Interviewer: The target is the bacterial XisI protein: MEGMNYPELVKTVLARHTEYHASKGTEKELIFDCERNSYLVVHVGWENNERAYGTIIHVDIRDGKIWIQRDFTEEGVASELVDLGVPKTDIVLGFKPPYMRQFTDFASV

The starting antibody Fv, numbered sequentially along each chain, is: VH: QVQLVQSGAEVKKPGASVKVSCKAFGYTFTDDVMHWVRQAPGQGLEWVGWIIPEDGDTRYAQKFQGRVTMTRDTSISTAYMELSRLRSDDTAVYYCARGNPYKLGALDSWGQGTMVTVSS VL: DIQMTQSPSSVSASVGDRVTIACQASQYILLLLNWYQQRPGKAPQLLIYAAAVLQSGVPSRFSGSGSGTDFTLTINSLQPEDFATYYCQQSKSQPLTFGGGTKLEIK

Modelled complex:
């Protein structure tokens, strides 16, 4: 992807996760803060009279790298980004403790 | 080596129904979405709908709502599309195609097509 | 519904030429644009997904670009086997919709 636009790519990946598998009574909301480069998918609703609420995906773009702060998807946002041509060295698994990141093929910072 | 193998050509009269099958090989049938797309002779591609084999959920283009039924049998990795109350403008090649979630739902494998001819 | 307008509807070109095909969406579709090649008498085959990512096995002379509403497919150094019809398709919202197709004829 020549001249990759990481914000656009991240928004595209996150938007896809709101199209499938929504439970009845719940929604997946996209929250894009383009000024701060923070992109979220939030699960919102009610299931069996219990509140269904939480962040499913949280991605930040920092210093030219894609930080995955939370990922509760089956597919894995990092894997999806790699399949779309993002180098592993531009992806940080922010949900892992810093010392554990050195044992992956992804960037530590 | 994903492969989608469809049932053979059908000739039908107006008012009849047709059921086309699509057997999947080379991937876990319940992991992906199965789409149906048709192409009338000399014309472009038209999306009919999809089925999620895992739970049987379906979505149809409005044009076909009420005339199309998509089903599947997960025990034999086979999807089906039934189109009822056929008319001459339903004459087309009907394709099944796999939507790959890792490719943002792109249709990355297609069946060979099933010609359905509706003539009086 | 998102309409996909594809141009030109047909093009004739020589082996070795560069050919570009345009696709315009009636609404913003991010990068959710795919390209398919269909040879006569055959099923369509995925060429490019996510606007610019080549499907496995697709020659590097094919490339895609664009985002939002305006997209292009480019074939560098046209080969005889590239004689086919090309379709763009959006997957942002249902119903999924295809462009009208571009028939590429090799001279």
């Amino acid at each position: 992807m020549e001249g990759m636009n990481y914000p656009e790519l991240v928004k595209t990946v996150l938007a896809r996760h709101t199209e499938y598998h929504a439970s009845k009574g719940t929604e997946k909301e996209l929250i894009f803060d383009c000024e701060r480069n923070s992109y979220l998918v939030v699960h919102v609703g009610w299931e069996n009279n219990e509140r269904a609420y939480g962040t499913i995906i949280h991605v930040d773009i920092r210093d030219g790298k894609i930080w995955i702060q939370r990922d509760f998807t089956e597919e894995g946002v990092a894997s999806e980004l790699v399949d779309l041509g993002v180098p592993k060295t531009d992806i940080v698994l922010g949900f892992k403790p810093p010392y554990m990141r050195q044992f992956t093929d992804f960037a530590s910072v | 080596q994903v492969q989608l193998v469809q049932s053979g050509a059908e000739v039908k009269k107006p008012g009849a129904s047709v059921k086309v099958s699509c057997k999947a090989f080379g991937y876990t049938f319940t992991d992906d979405v199965m789409h149906w797309v048709r192409q009338a002779p000399g014309q472009g591609l038209e999306w009919v709908g999809w089925i999620i084999p895992e739970d049987g959920d379906t979505r149809y283009a409005q044009k076909f709502q009420g005339r199309v039924t998509m089903t599947r049998d997960t025990s034999i990795s086979t999807a089906y599309m039934e189109l009822s109350r056929l008319r001459s403008d339903d004459t087309a090649v009907y394709y099944c195609a796999r939507g790959n979630p890792y490719k943002l739902g792109a249709l990355d494998s297609w069946g060979q097509g099933t010609m359905v001819t509706v003539s009086s | 519904d998102i309409q996909m307008t594809q141009s030109p509807s047909s093009v004739s070109a020589s082996v070795g030429d560069r050919v570009t095909i345009a696709c315009q969406a009636s609404q913003y579709i991010l990068l959710l644009l795919n390209w398919y090649q269909q040879r006569p008498g055959k099923a369509p085959q995925l060429l490019i997904y996510a606007a610019a990512v080549l499907q496995s096995g697709v020659p590097s002379r094919f490339s895609g670009s664009g985002s939002g509403t305006d997209f292009t497919l480019t074939i560098n150094s046209l080969q005889p086997e590239d004689f086919a019809t090309y379709y763009c398709q959006q997957s942002k919202s249902q119903p999924l919709t295809f462009g009208g197709g571009t028939k590429l004829e090799i001279k």

Designer: All the structures and binding effects discussed here are computed predictions, not measurements.

Interviewer: What does light-chain Y28F, in CDR-L1, do?

Designer: Predicted binding is greatly reduced from the start. The tyrosine lies against target E8 and hydrogen-bonds to it, whereas the mutant has no reliable bound pose. Phenylalanine keeps the ring and lacks only the hydroxyl, which suggests that the hydrogen bond matters.

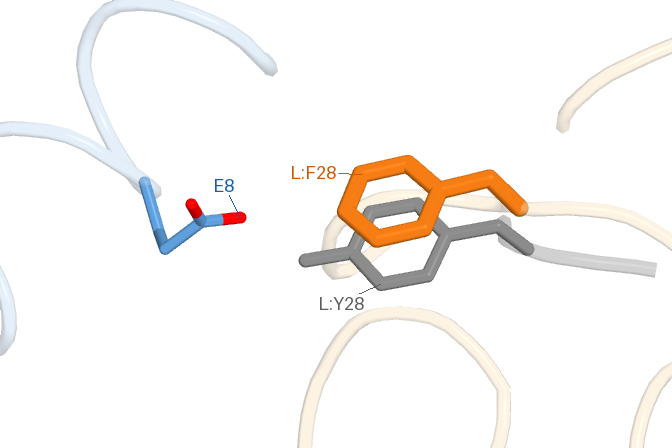
Light-chain Y28F beside target E8, with the old side chain in gray, the new one in orange and the target in blue. The close-ups each come from a single predicted structure, whose polar contacts are dashed; the discussion ignores those that don't recur across predictions.

Interviewer: And light-chain L30N with L31S, in the same loop?

Designer: That mutant ranks far worse than the start. Light-chain L30 covers target K11 and T12, while L31 nestles against target E8, L9 and T12 and makes a backbone hydrogen bond to T12. With two small polar replacements, the model cannot place the antibody confidently. Lost hydrophobic packing on this helix is the likely cause, though the pair cannot show each substitution's share.

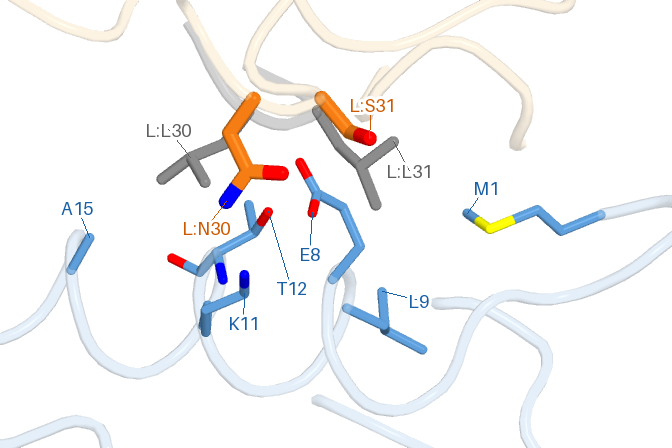
Light-chain L30N and L31S, overlaid on the earlier pose, near target E8, L9, K11 and T12.

Interviewer: What about light-chain S91T, in CDR-L3?

Designer: Predicted binding is essentially unchanged, so the start remains the running best. Serine grazes target E19, and threonine grazes target R16 instead. Packing of heavy-chain W50 on target Y20 and of light-chain Y28 on target E8 drops away at no evident cost.

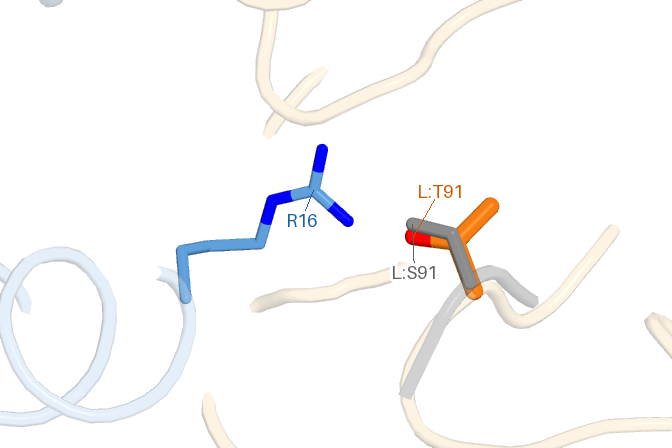
Light-chain S91T beside target R16.

Interviewer: How does light-chain L31N fare alone?

Designer: Computed binding goes down sharply. The leucine's fit against target E8, L9 and T12 gives way to an uncertain pose. Asparagine is close to leucine in size but polar, so this spot appears to need a nonpolar surface.

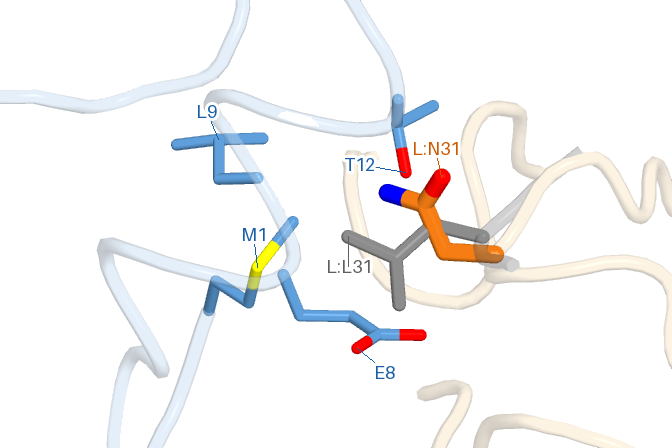
Light-chain L31N, overlaid on the earlier pose, near target E8, L9 and T12.

Interviewer: And light-chain L31Q?

Designer: It ranks worse than the start, though less drastically, and again no dependable pose emerges. Glutamine's extra methylene may replace a little of the leucine's nonpolar surface, but neither amide seems to suit the patch around target L9 and T12. Leucine stays.

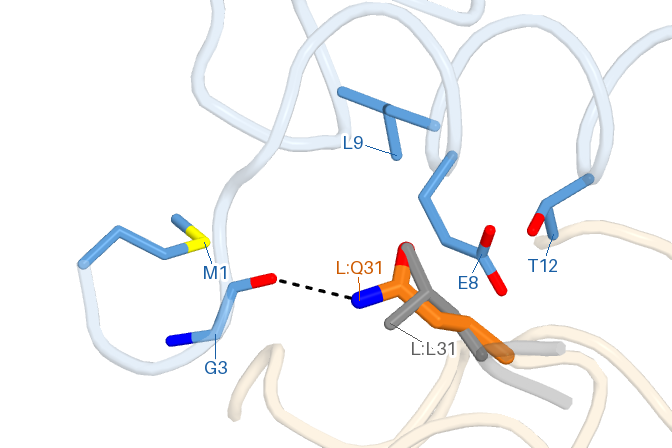
Light-chain L31Q with target E8, L9 and T12.

Interviewer: What happens with heavy-chain L104K, in CDR-H3?

Designer: The mutant is far less likely to bind, by the model. Leucine rests against target R16 and L84, with a backbone hydrogen bond to R16; lysine leaves the pose unresolved. A positive charge is probably unwelcome between an arginine and a hydrophobic side chain.

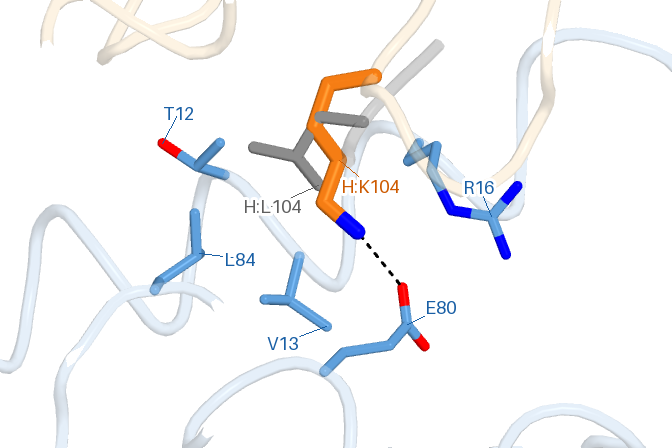
Heavy-chain L104K among target V13, R16, E80 and L84.

Interviewer: And heavy-chain P101K, in that same loop?

Designer: This substitution is predicted to improve binding, and the mutant becomes the running best. Proline only brushes target E75 and E80, while lysine packs against E75. A long, positive side chain plausibly suits this acidic area, so the effect of a lysine depends on what it faces.

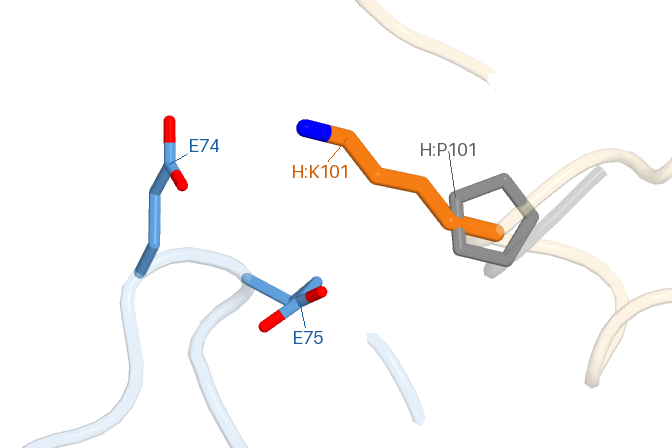
Heavy-chain P101K near target E74 and E75.

Interviewer: From there, what does heavy-chain G105P do?

Designer: Computed binding goes down, so glycine stays. Proline presses on target R16, which glycine hardly reaches, and the backbone hydrogen bond to R16 passes from heavy-chain L104 to K101. Heavy-chain K101 also loses its packing on target E75, as does light-chain Y49 on target L84. The rigid ring probably reshapes CDR-H3 at a cost greater than the new contacts repay.

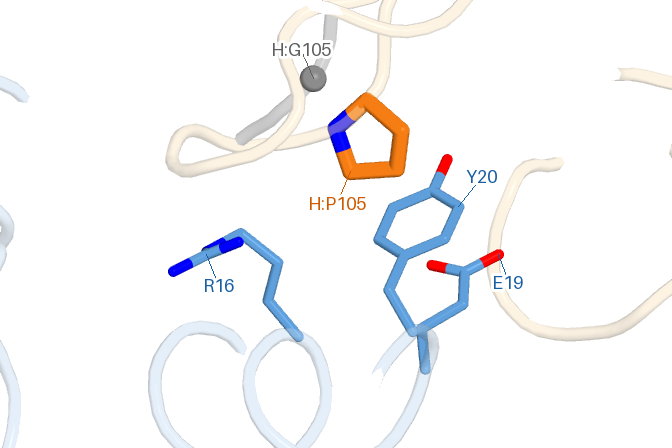
Heavy-chain G105P with target R16, E19 and Y20.

Interviewer: How about heavy-chain H35I, in CDR-H1?

Designer: It ranks worse than the running best. Histidine makes glancing contact with target Y20, isoleucine has no consistent target contact, and light-chain Y49 comes away from target L84. These small changes explain little, though the histidine may help support the neighbouring loops.

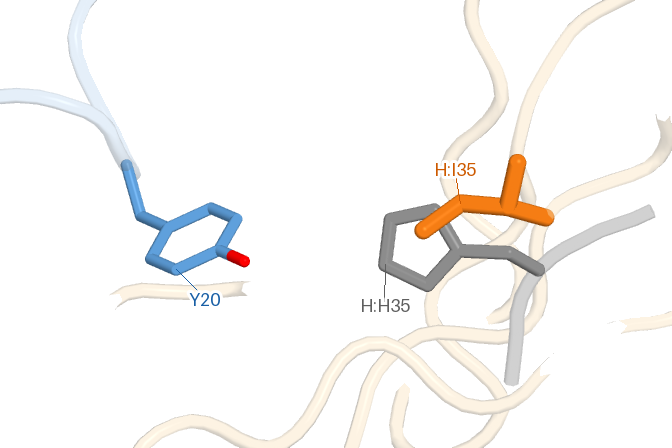
Heavy-chain H35I near target Y20.

Interviewer: What comes of light-chain S93K, in CDR-L3?

Designer: Predicted binding is about the same, and the substitution is not kept. Serine skims target E19, and lysine makes no lasting contact with the target. Placing a positive charge near an acid does not guarantee a salt bridge.

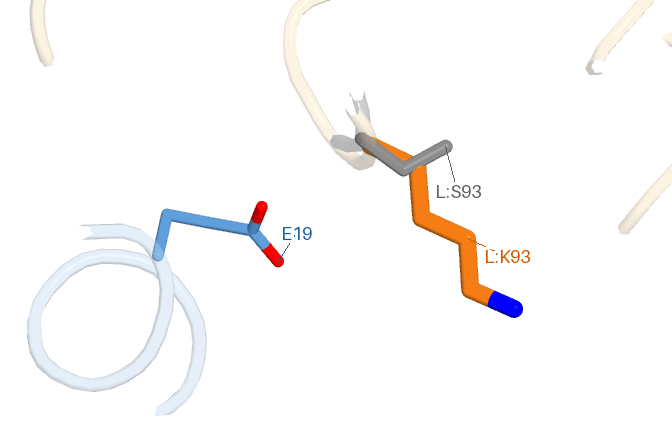
Light-chain S93K near target E19.

Interviewer: And light-chain L32W, back in CDR-L1?

Designer: It is predicted to impair binding severely. Leucine sits against target T12 in the running best, and with tryptophan the model finds no convincing pose. The large ring is presumably too bulky to fit against the helix, despite being hydrophobic.

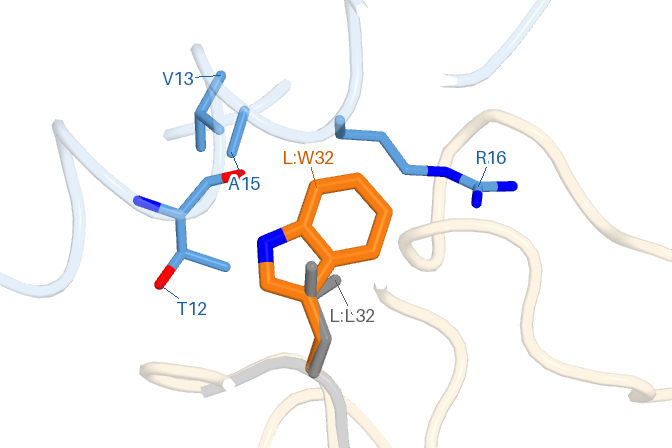
Light-chain L32W, overlaid on the earlier pose, near target T12, V13, A15 and R16.

Interviewer: What about light-chain L32R?

Designer: This mutant also ranks far worse, with no trustworthy pose to replace the packing on target T12. Arginine adds length and would bring a positive charge near target R16. Both results point toward a compact, nonpolar side chain here.

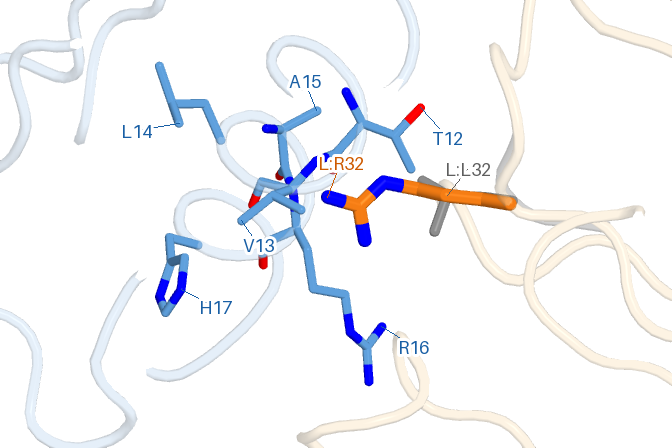
Light-chain L32R, overlaid on the earlier pose, near target T12, A15 and R16.

Interviewer: How do light-chain V53W and K92N fare together?

Designer: Computed binding goes down a long way, and neither is kept. In CDR-L2, tryptophan retains valine's contact with target L84, reaches target L9 and hydrogen-bonds to the L84 backbone. In CDR-L3, asparagine gives up lysine's faint contact with target E19. Heavy-chain I52 also gains packing on target Y20. The contacts do not explain the drop, and neither substitution can be blamed alone.

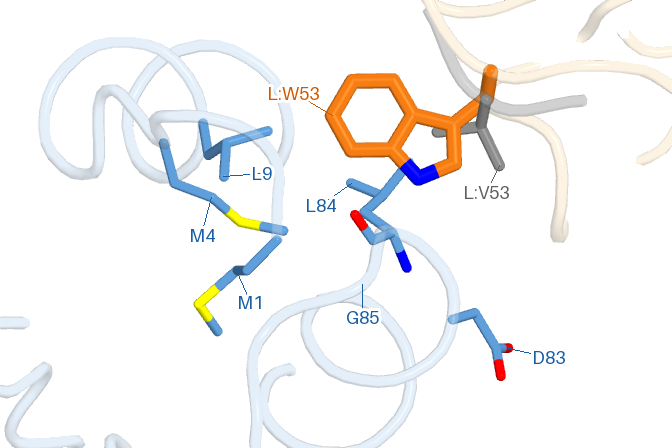
Light-chain V53W with target L9, D83 and L84.

Interviewer: And light-chain K92R with Q94S, both in CDR-L3?

Designer: Predicted binding is improved, making this the running best. Both original residues only graze target E19. Serine now hydrogen-bonds to it, while arginine lightly touches target A15, E19 and L30. Elsewhere, heavy-chain I52 settles against target Y20 and light-chain Y49 leaves target L84. A short hydroxyl side chain may meet the carboxylate well, but the credit belongs to the pair.

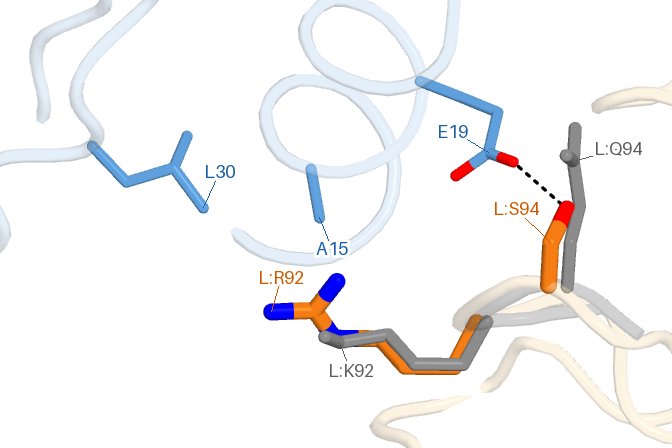
Light-chain K92R and Q94S with target A15, E19 and L30.

Interviewer: What does light-chain L30S do to that design?

Designer: By the model, it becomes much less likely to bind. Leucine lies across target K11 and T12, and with serine the pose is uncertain. Serine is probably too small and polar to cover the lysine's hydrocarbon stem and the threonine's methyl group. This position matters even with light-chain L31 intact.

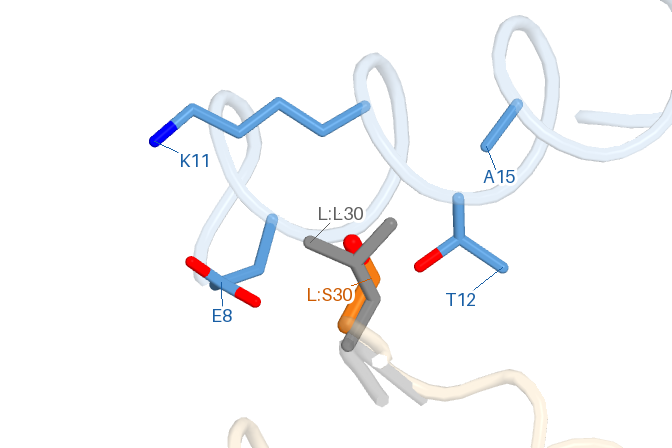
Light-chain L30S near target E8, K11, T12 and A15.

Interviewer: How about heavy-chain Y102R, in CDR-H3?

Designer: Computed binding goes up, and the substitution joins the running best. Tyrosine leans on target E75, whereas arginine forms a salt bridge with target D83. A salt bridge between heavy-chain K101 and target E74 is lost, but the exchange appears worthwhile. Once more, positive charge seems to suit this acidic stretch.

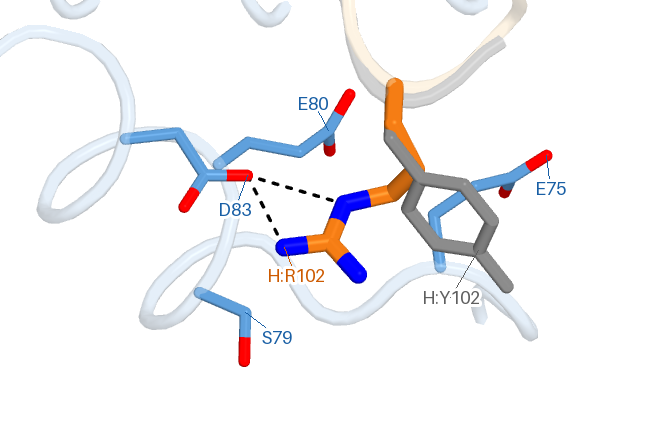
Heavy-chain Y102R with target E75, S79, E80 and D83.

Interviewer: What happens with light-chain L32N and S91D?

Designer: Predicted binding is reduced, so both are dropped. Leucine packs against target T12 and R16, but asparagine scarcely reaches T12. Aspartate loses serine's backbone hydrogen bond to target R16 and brushes target E19, a like charge. Heavy-chain V33 and I52 also leave target Y20, and light-chain S67 loses its hydrogen bond to target E8. Poorer packing, charge repulsion or both could be responsible.

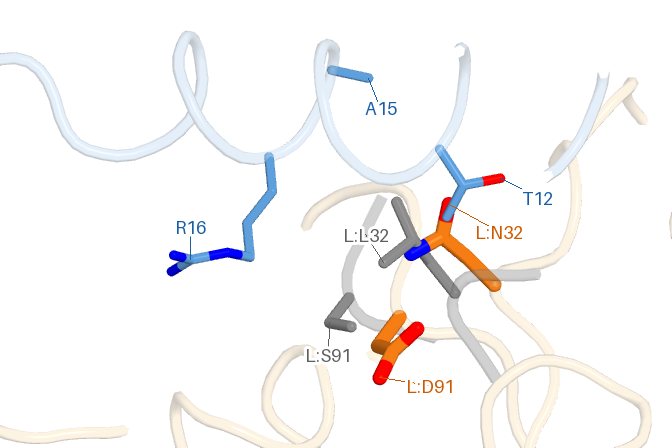
Light-chain L32N and S91D near target T12, A15 and R16.

Interviewer: And light-chain L30H with S94H?

Designer: The pair ranks worse than the running best. Light-chain H30 keeps the packing on target K11 and T12 and adds a hydrogen bond to target E8. Light-chain H94 keeps the hydrogen bond to target E19 and packs against it, while light-chain R92 gains a salt bridge there. However, heavy-chain I52 loses contact with target Y20, heavy-chain L104 with target V13, and light-chain S67 its bond to target E8. Those losses may outweigh the gains, but the two histidines' effects cannot be separated.

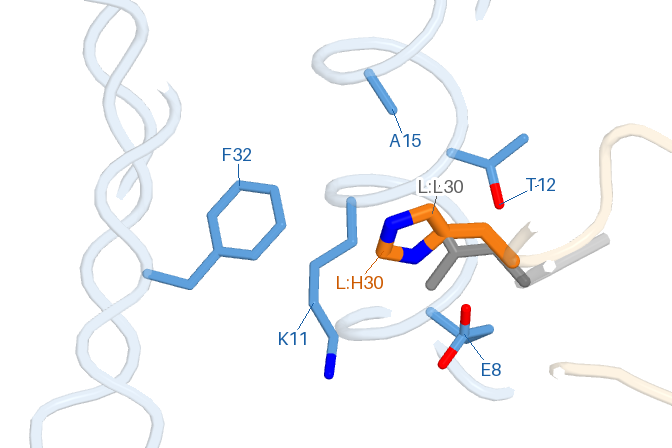
Light-chain L30H with target E8, K11, T12 and A15.

Interviewer: Which design is best overall?

Designer: The one carrying heavy-chain P101K and Y102R with light-chain K92R and Q94S. It ranks far better than the start and has a confidently predicted interface. Its sequence is: VH: QVQLVQSGAEVKKPGASVKVSCKAFGYTFTDDVMHWVRQAPGQGLEWVGWIIPEDGDTRYAQKFQGRVTMTRDTSISTAYMELSRLRSDDTAVYYCARGNKRKLGALDSWGQGTMVTVSS VL: DIQMTQSPSSVSASVGDRVTIACQASQYILLLLNWYQQRPGKAPQLLIYAAAVLQSGVPSRFSGSGSGTDFTLTINSLQPEDFATYYCQQSRSSPLTFGGGTKLEIK

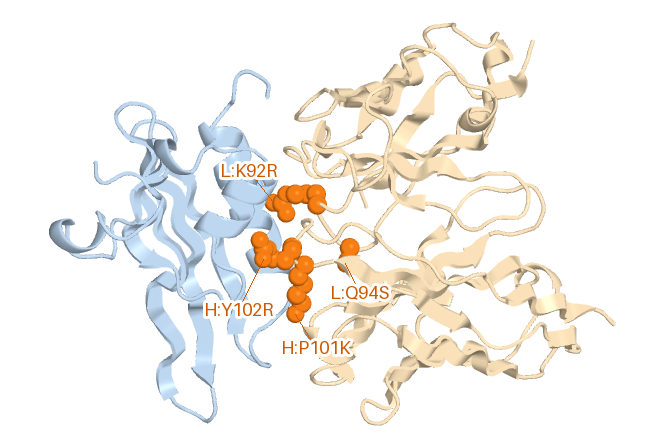
The whole final complex, with the target in pale blue, the binder in pale orange and the side chains that differ from the start as orange spheres.

Interviewer: So what does this target want from a binder?

Designer: The predictions favor medium-sized hydrophobic side chains against the target helix running through E8, T12 and R16. That means leucines at light-chain 30, 31 and 32, plus heavy-chain L104 against target V13, R16 and L84. Light-chain 28 favors tyrosine, whose hydroxyl can bond to target E8.

Around that core, they favor long, positive side chains at heavy-chain 101 and 102, facing the target's acidic stretch from E74 to D83. They also favor light-chain R92 and S94 as a pair, which in the final model pack on target A15 and hydrogen-bond to target E19, respectively. Heavy-chain V33, W50 and I52 gather around target Y20, though no substitution probes them directly.

They disfavor polar replacements for the core leucines, extra bulk or charge at light-chain 32, lysine at heavy-chain 104, proline at heavy-chain 105 and isoleucine at heavy-chain 35. Extra contacts alone do not ensure better predicted binding: the favored designs keep the hydrophobic core and add polar or charged partners for the acids around it.